The target is a ribosomal protein eL8/eL30/eS12/Gadd45 domain-containing protein from Bacillota.

Target sequence: MNRLQTFLGFAAKAGALVAGAAAVEAGIKKRQIKLVICAADLSPKTIKNFNLLCSKNRIAFYCYGAISELGRWIGNPGRGVIGITSQRFADEIGSLFNDGGEHH

Starting nanobody, numbered sequentially along the chain: QVQLVESGGGLVQAGASLRLSCAASGSITNPDLSPYGWYRQAPGKQRELVAAILASVDIANYADSVKGRFTISRDRAKNMVYLQMNSLKPEDTAVYYCNFGYRLNGELQDSWGQGTQVTVSS

Predicted starting complex, target first:
Amino acid sequence: MNRLQTFLGFAAKAGALVAGAAAVEAGIKKRQIKLVICAADLSPKTIKNFNLLCSKNRIAFYCYGAISELGRWIGNPGRGVIGITSQRFADEIGSLFNDGGEHH
Amino acid sequence: QVQLVESGGGLVQAGASLRLSCAASGSITNPDLSPYGWYRQAPGKQRELVAAILASVDIANYADSVKGRFTISRDRAKNMVYLQMNSLKPEDTAVYYCNFGYRLNGELQDSWGQGTQVTVSS
């Protein structure tokens, strides 16, 4: 089990994320989203749309994992788009993707 | 610098319960998102996470293999972390380690205890 899985689980239980393309898009428009993860097995169109939306709104964007993995980790099966709403969780999760000293 | 000492391991029959304790001491700096964890390692296997709990709040996460049987908890006043293990199975046999994971100058650090043996016989 890796730290990303653990912290996504924590974020879900803390009410610090939303899941699903519609919910994440709405959260971005309300400026509630601090970081987005898209499953790598989503359609290229969906991944591209969220990449562009995040870029326009200065939101960190990562493409990682499979829908089945991410949905299981957060306790919301079938959801491939995750938006982190807490800055503290977003900072920790983002560092797991970007930090050269913290590869997983 | 955090020191961790586990206790409460032993030999039990399948279906029994055990409660593991982890005493934390030293200079503990606890940002909200620094978790305590219980890990286990069976012979010939890699160490695996069993349960984790955030240092500041009672938000916990569990490995699928132990959900519904194990409960992680804290006593913040005493700096104790517990693992209540119910309905024990032979496959739960392992050395159990307490862990505290934190960041120091942006780098992930881990403090580990020396472990406590849990053996579950059929």

Every structure and change in binding described here is computed, not measured.

Q: The binder's Asp110, in CDR3, forms a salt bridge with the target's Arg3. Is predicted binding lower or higher with histidine in place of Asp110?

A: Much lower, and the variant has no reliable pose. Histidine cannot supply the negative charge that pairs with arginine, which probably explains the loss. The starting design remains the incumbent, the best design so far.

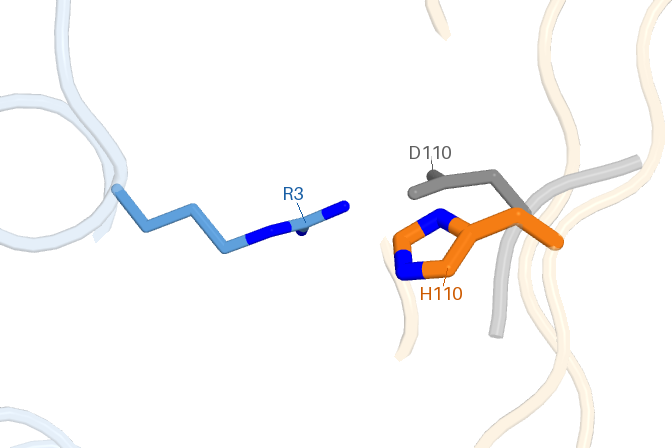
Histidine (new, orange) in place of Asp110 (old, gray) near the target's Arg3 (blue), laid onto the earlier pose. Dashes in these pictures mark polar contacts in a single prediction; a bond that most other predictions lack is treated as absent in the text.

Q: Ile53, in CDR2, only grazes the target's Phe10. Is leucine in place of Ile53 predicted to enhance affinity, reduce it or leave it alone?

A: To reduce it sharply, with no convincing complex. So faint a contact hardly explains this, though isoleucine's shape may help support the loop.

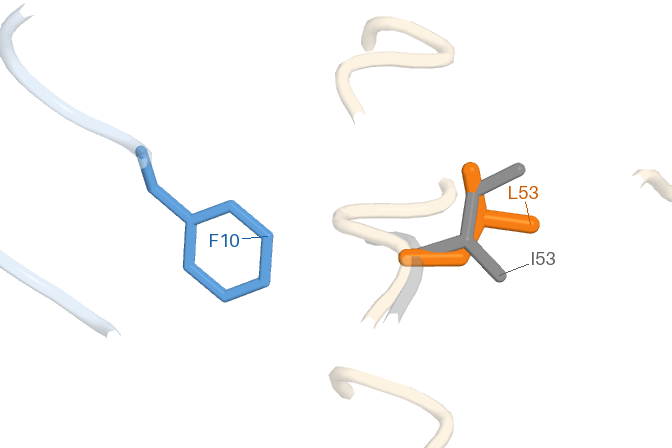
Leucine in place of Ile53 near the target's Phe10, overlaid on the earlier pose.

Q: Arg103, in CDR3, lies against the target's Glu92 and forms a salt bridge with it. Any predicted binding benefit from histidine in place of Arg103?

A: None. It's a major liability, and the pose becomes uncertain. Shorter and mostly uncharged, histidine is probably a poor partner for the glutamate.

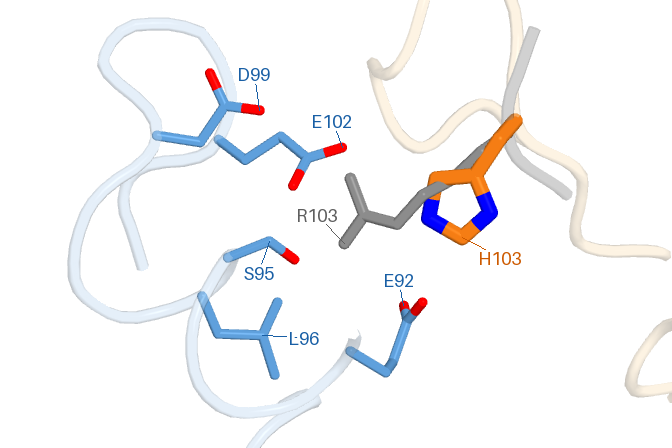
Histidine in place of Arg103 on the earlier pose, with the target's Glu92, Ser95, Leu96 and Asp99.

Q: Leu108, also in CDR3, rests on the target's Arg3. Does modelled binding fall or rise with arginine in place of Leu108?

A: It rises, and this variant becomes the incumbent. Arg108 still rests on Arg3, but adds a salt bridge to the target's Glu92 and a hydrogen bond to its Ser95. The binder's Leu33 also meets Glu92. These gains seem to outweigh having a positive charge so close to Arg3.

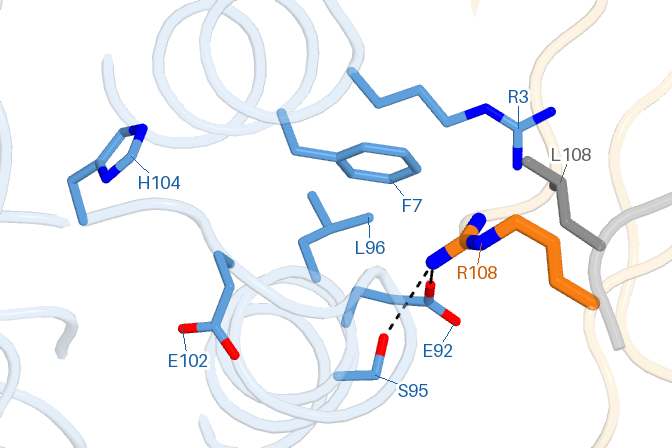
Arginine in place of Leu108, with target residues including Arg3, Glu92 and Ser95.

Q: This round puts leucine in place of Asp32, the CDR1 residue salt-bridged to the target's Arg88, and lysine in place of Arg108, which touches the target's Arg3, Glu92 and Ser95. Is the pair predicted to be affinity-enhancing, affinity-reducing or neutral?

A: Strongly affinity-reducing, with no trustworthy pose. Leucine gives up a charge pair, while lysine keeps its charge but has less reach and fewer ways to hydrogen bond. Either edit, or both, could be responsible.

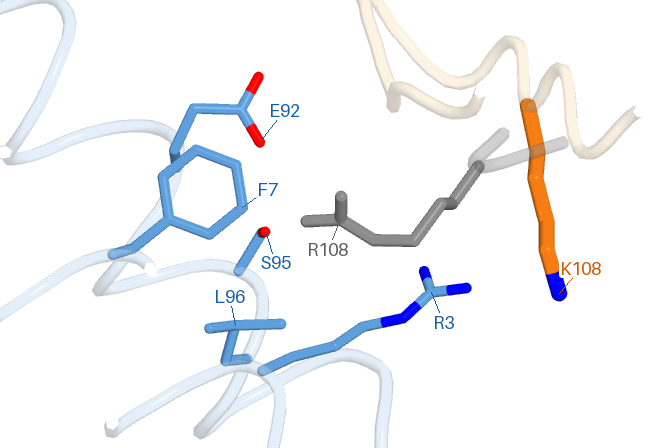
Lysine in place of Arg108 on the earlier pose, near the target's Arg3, Glu92 and Ser95.

Q: Asp58, in CDR2, has no lasting contact with the target. Does threonine in place of Asp58 bring any predicted benefit?

A: No, it does considerable harm. Thr58 is equally detached, and the binder's Asn61 even gains a hydrogen bond to the target's Lys13. The contacts don't explain the drop.

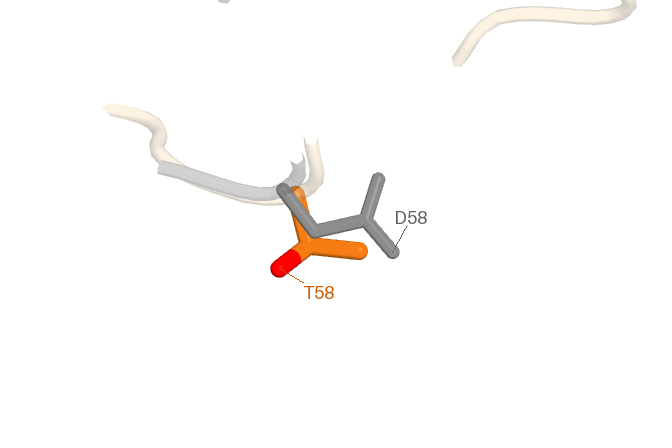
Threonine in place of Asp58, with no target residue close enough to draw.

Q: Asn61, in CDR2, touches the target's Met1 and Phe10 and hydrogen bonds to the backbone of its Thr6. Is computed binding lower or higher with phenylalanine in place of Asn61?

A: Far lower. The ring lies against the target's Gln5, Gly9 and Phe10, and the binder's Arg108 picks up the target's Leu96, but the bond to Thr6 is gone. The binder's Leu49 also leaves Met1, and its Ala60 loses a backbone hydrogen bond to Lys13. The bulky ring probably unsettles a site better suited to a small polar group.

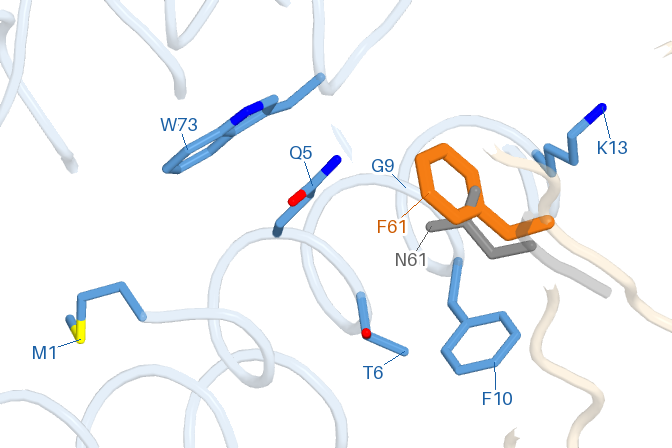
Phenylalanine in place of Asn61, among target residues including Met1, Gln5, Thr6, Gly9 and Phe10.

Q: Take tyrosine in place of Asp32, which pairs with the target's Arg88, together with leucine in place of Ile53, beside the target's Phe10. How should their predicted effect on affinity be classified?

A: As a large reduction, with no dependable pose. Leu53 did similar damage alone, so this round says little about tyrosine at 32.

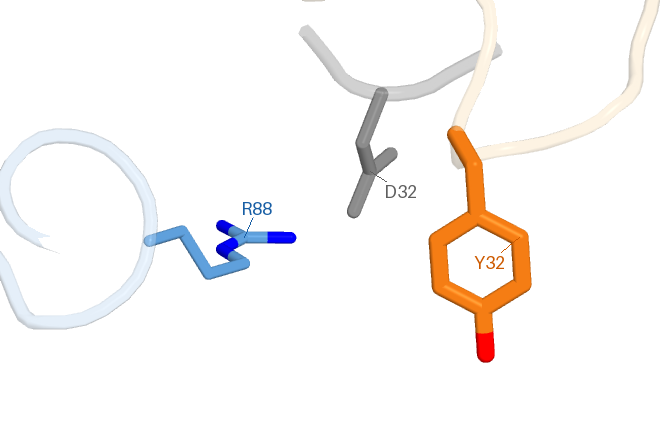
Tyrosine in place of Asp32 near the target's Arg88, laid onto the earlier pose.

Q: Ile59, in CDR2, nestles against the target's Phe10, Lys13 and Ala14. Any modelled binding benefit from valine in place of Ile59?

A: None; the cost is steep. Valine keeps Phe10 and Lys13 but no longer reaches Ala14, and a new contact between the binder's Leu54 and the target's Phe89 does not compensate. Isoleucine's extra carbon seems to complete the fit.

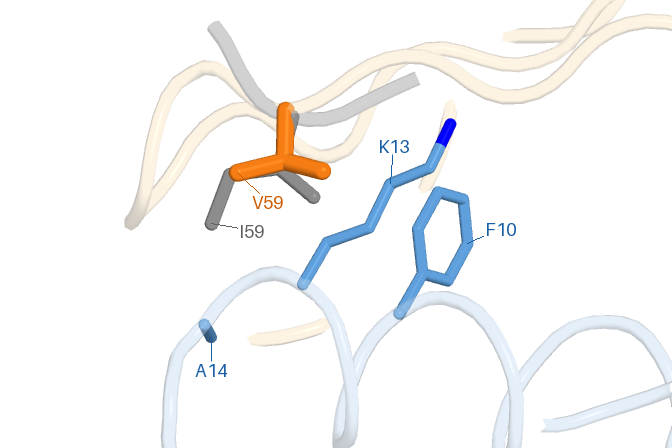
Valine in place of Ile59, with the target's Phe10, Lys13 and Ala14.

Q: Back at the light contact with the target's Phe10, is predicted binding lower or higher with valine in place of Ile53?

A: Much lower, and no clear pose emerges. Leucine keeps isoleucine's size and valine keeps its branching near the backbone, yet neither substitutes for it. The position may need both features to hold CDR2 in shape.

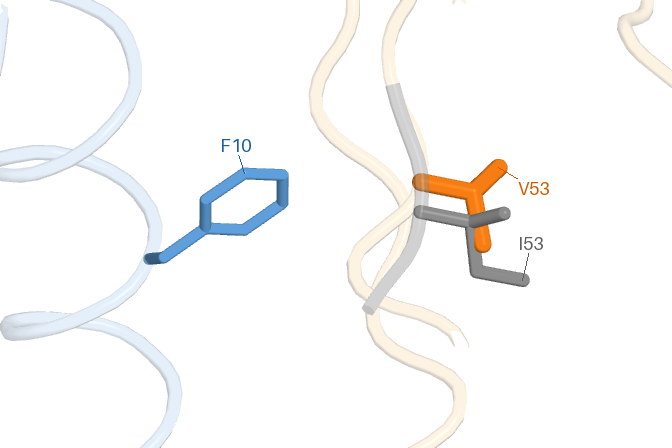
Valine in place of Ile53 near the target's Phe10, shown on the earlier pose.

Q: Pro35, in CDR1, sits on the target's Phe7 and Phe10, while Gly101, in CDR3, makes no regular contact. With methionine in place of Pro35 and tyrosine in place of Gly101, is predicted affinity enhanced, reduced or unchanged?

A: Enhanced, and both edits enter the incumbent. Met35 keeps both phenylalanines. Tyr101 lies against the target's Arg3, Phe7 and Glu92, hydrogen bonding to the last. The binder's Tyr39 and Asn99 gain hydrogen bonds to Arg3. Meanwhile its Leu33 leaves Glu92, and its Arg103 loses the Glu92 salt bridge and trades a hydrogen bond to Ser95 for simple packing. Filling the space beside glycine plausibly helps, but the credit cannot be divided between the edits.

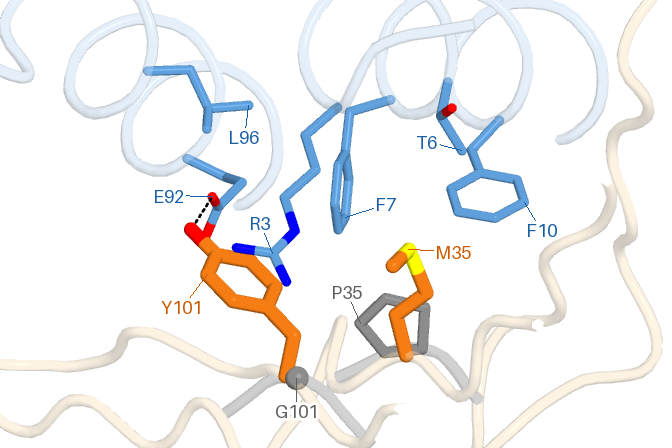
Methionine in place of Pro35 and tyrosine in place of Gly101, with the target's Arg3, Phe7, Phe10 and Glu92.

Q: Leu54, in CDR2, leans on the target's Phe10. Is any binding benefit expected from tyrosine in place of Leu54?

A: No, it's a serious liability. Tyrosine touches the target's Phe89 as well as Phe10, so the contacts alone don't account for it. A large ring with a polar tip may fit this greasy spot poorly.

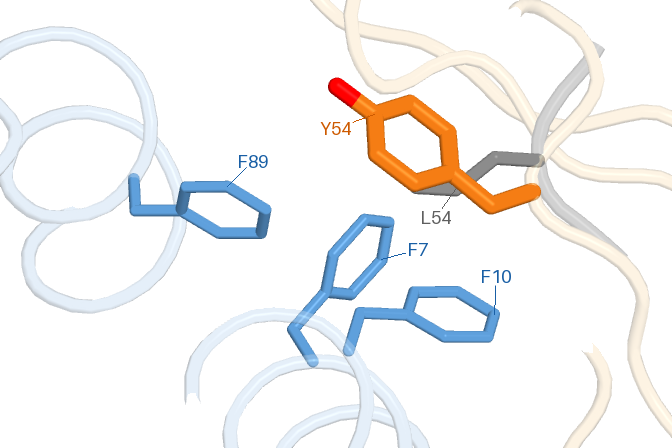
Tyrosine in place of Leu54, with the target's Phe7, Phe10 and Phe89.

Q: Tyr101 touches the target's Arg3 and Phe7 and hydrogen bonds to its Glu92. Is modelled binding lower or higher with histidine in place of Tyr101?

A: Neither; it is essentially the same, and the incumbent keeps tyrosine. Histidine lies against Arg3 and Phe7 and hydrogen bonds to Arg3 and Glu92, while the binder's Arg103 recovers its salt bridge to Glu92. Either polar ring appears to serve.

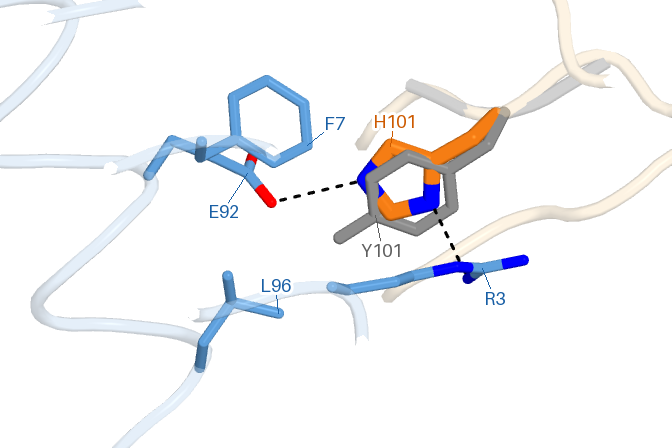
Histidine in place of Tyr101, with the target's Arg3, Phe7, Glu92 and Leu96.

Q: Asn30, in CDR1, makes no consistent contact with the target. Is serine in place of Asn30 predicted to be affinity-enhancing, affinity-reducing or neutral?

A: Affinity-enhancing, and it joins the incumbent. Ser30 stays off the target too, but in CDR3, Arg103 regains its salt bridge to the target's Glu92 and Arg108 forms one with the target's Asp99. The effect is presumably indirect, perhaps through the way the loops settle.

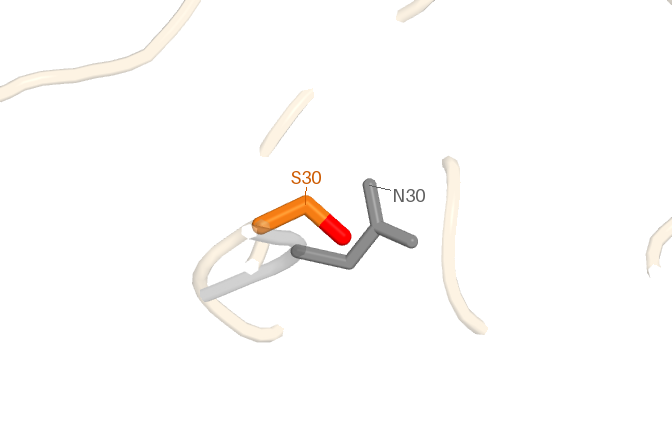
Serine in place of Asn30, with no target residue near enough to show.

Q: Any predicted benefit from glycine in place of Leu54, which rests on the target's Phe10?

A: None. It's a heavy loss. Glycine scarcely reaches Phe10 and may loosen the loop. Together with the tyrosine result, this suggests that the site prefers a medium-sized nonpolar side chain.

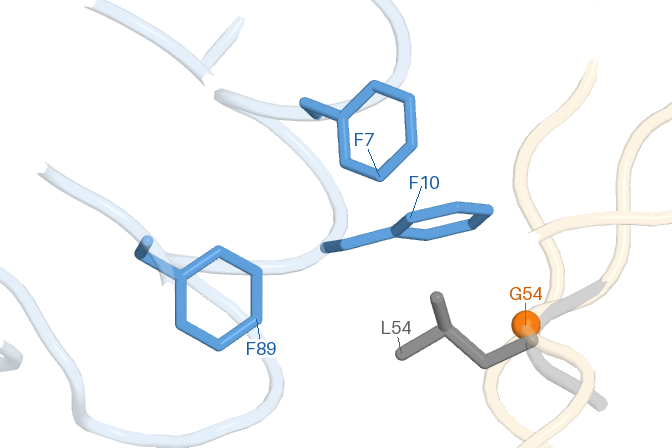
Glycine in place of Leu54, with the target's Phe7, Phe10 and Phe89.

Q: Asp32 lies against the target's Arg88 in a salt bridge, and Glu107, in CDR3, has no stable contact. Is computed binding lower or higher with serine in place of Asp32 and arginine in place of Glu107?

A: About the same, so neither edit is kept. Ser32 and the binder's Pro31 make backbone hydrogen bonds to Arg88, while Arg107 stays clear of the target. The salt bridge looks replaceable, although the two edits could be offsetting each other.

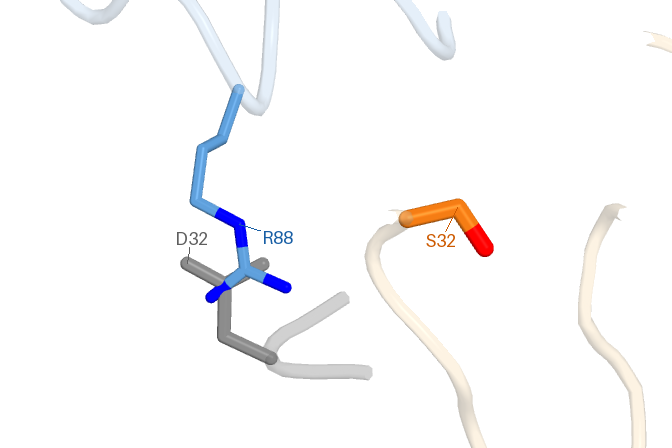
Serine in place of Asp32 beside the target's Arg88, with the old binder laid onto the new pose.

The best design overall carries serine in place of Asn30, methionine in place of Pro35, tyrosine in place of Gly101 and arginine in place of Leu108. It is predicted to bind far better than the starting nanobody, with a confidently modelled interface.

Final sequence: QVQLVESGGGLVQAGASLRLSCAASGSITSPDLSMYGWYRQAPGKQRELVAAILASVDIANYADSVKGRFTISRDRAKNMVYLQMNSLKPEDTAVYYCNFYYRLNGERQDSWGQGTQVTVSS

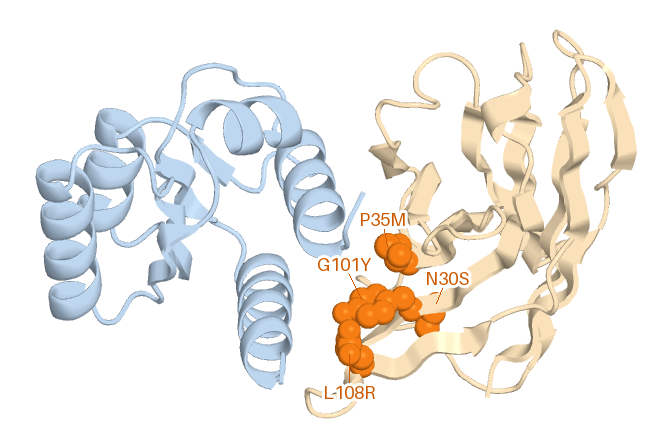
The whole final complex, with the target pale blue, the binder pale orange and the changed side chains as orange spheres.

On this largely helical site, the predictions favor close-fitting nonpolar side chains over the target's Phe7, Phe10, Ala14 and Phe89, supplied by the binder's Leu33, Met35, Leu54 and Ile59. Beside them, they favor a small polar residue at binder position 61, able to bond to the backbone of the target's Thr6.

Around that patch, they favor complementary charges: the binder's Asp110 for the target's Arg3, and arginines at 103 and 108 for the target's Glu92 and Asp99. A polar ring at binder position 101, tyrosine or histidine, links Arg3, Phe7 and Glu92. The target's Arg88 seems less demanding, accepting either the binder's Asp32 or, in one paired edit, backbone hydrogen bonds.

The predictions argue against histidine at binder positions 103 and 110, against shortening Ile59, against tyrosine or glycine at 54, and against phenylalanine at 61. They also favor keeping Ile53 and Asp58 and choosing serine at 30, even though these binder residues have little or no contact with the target.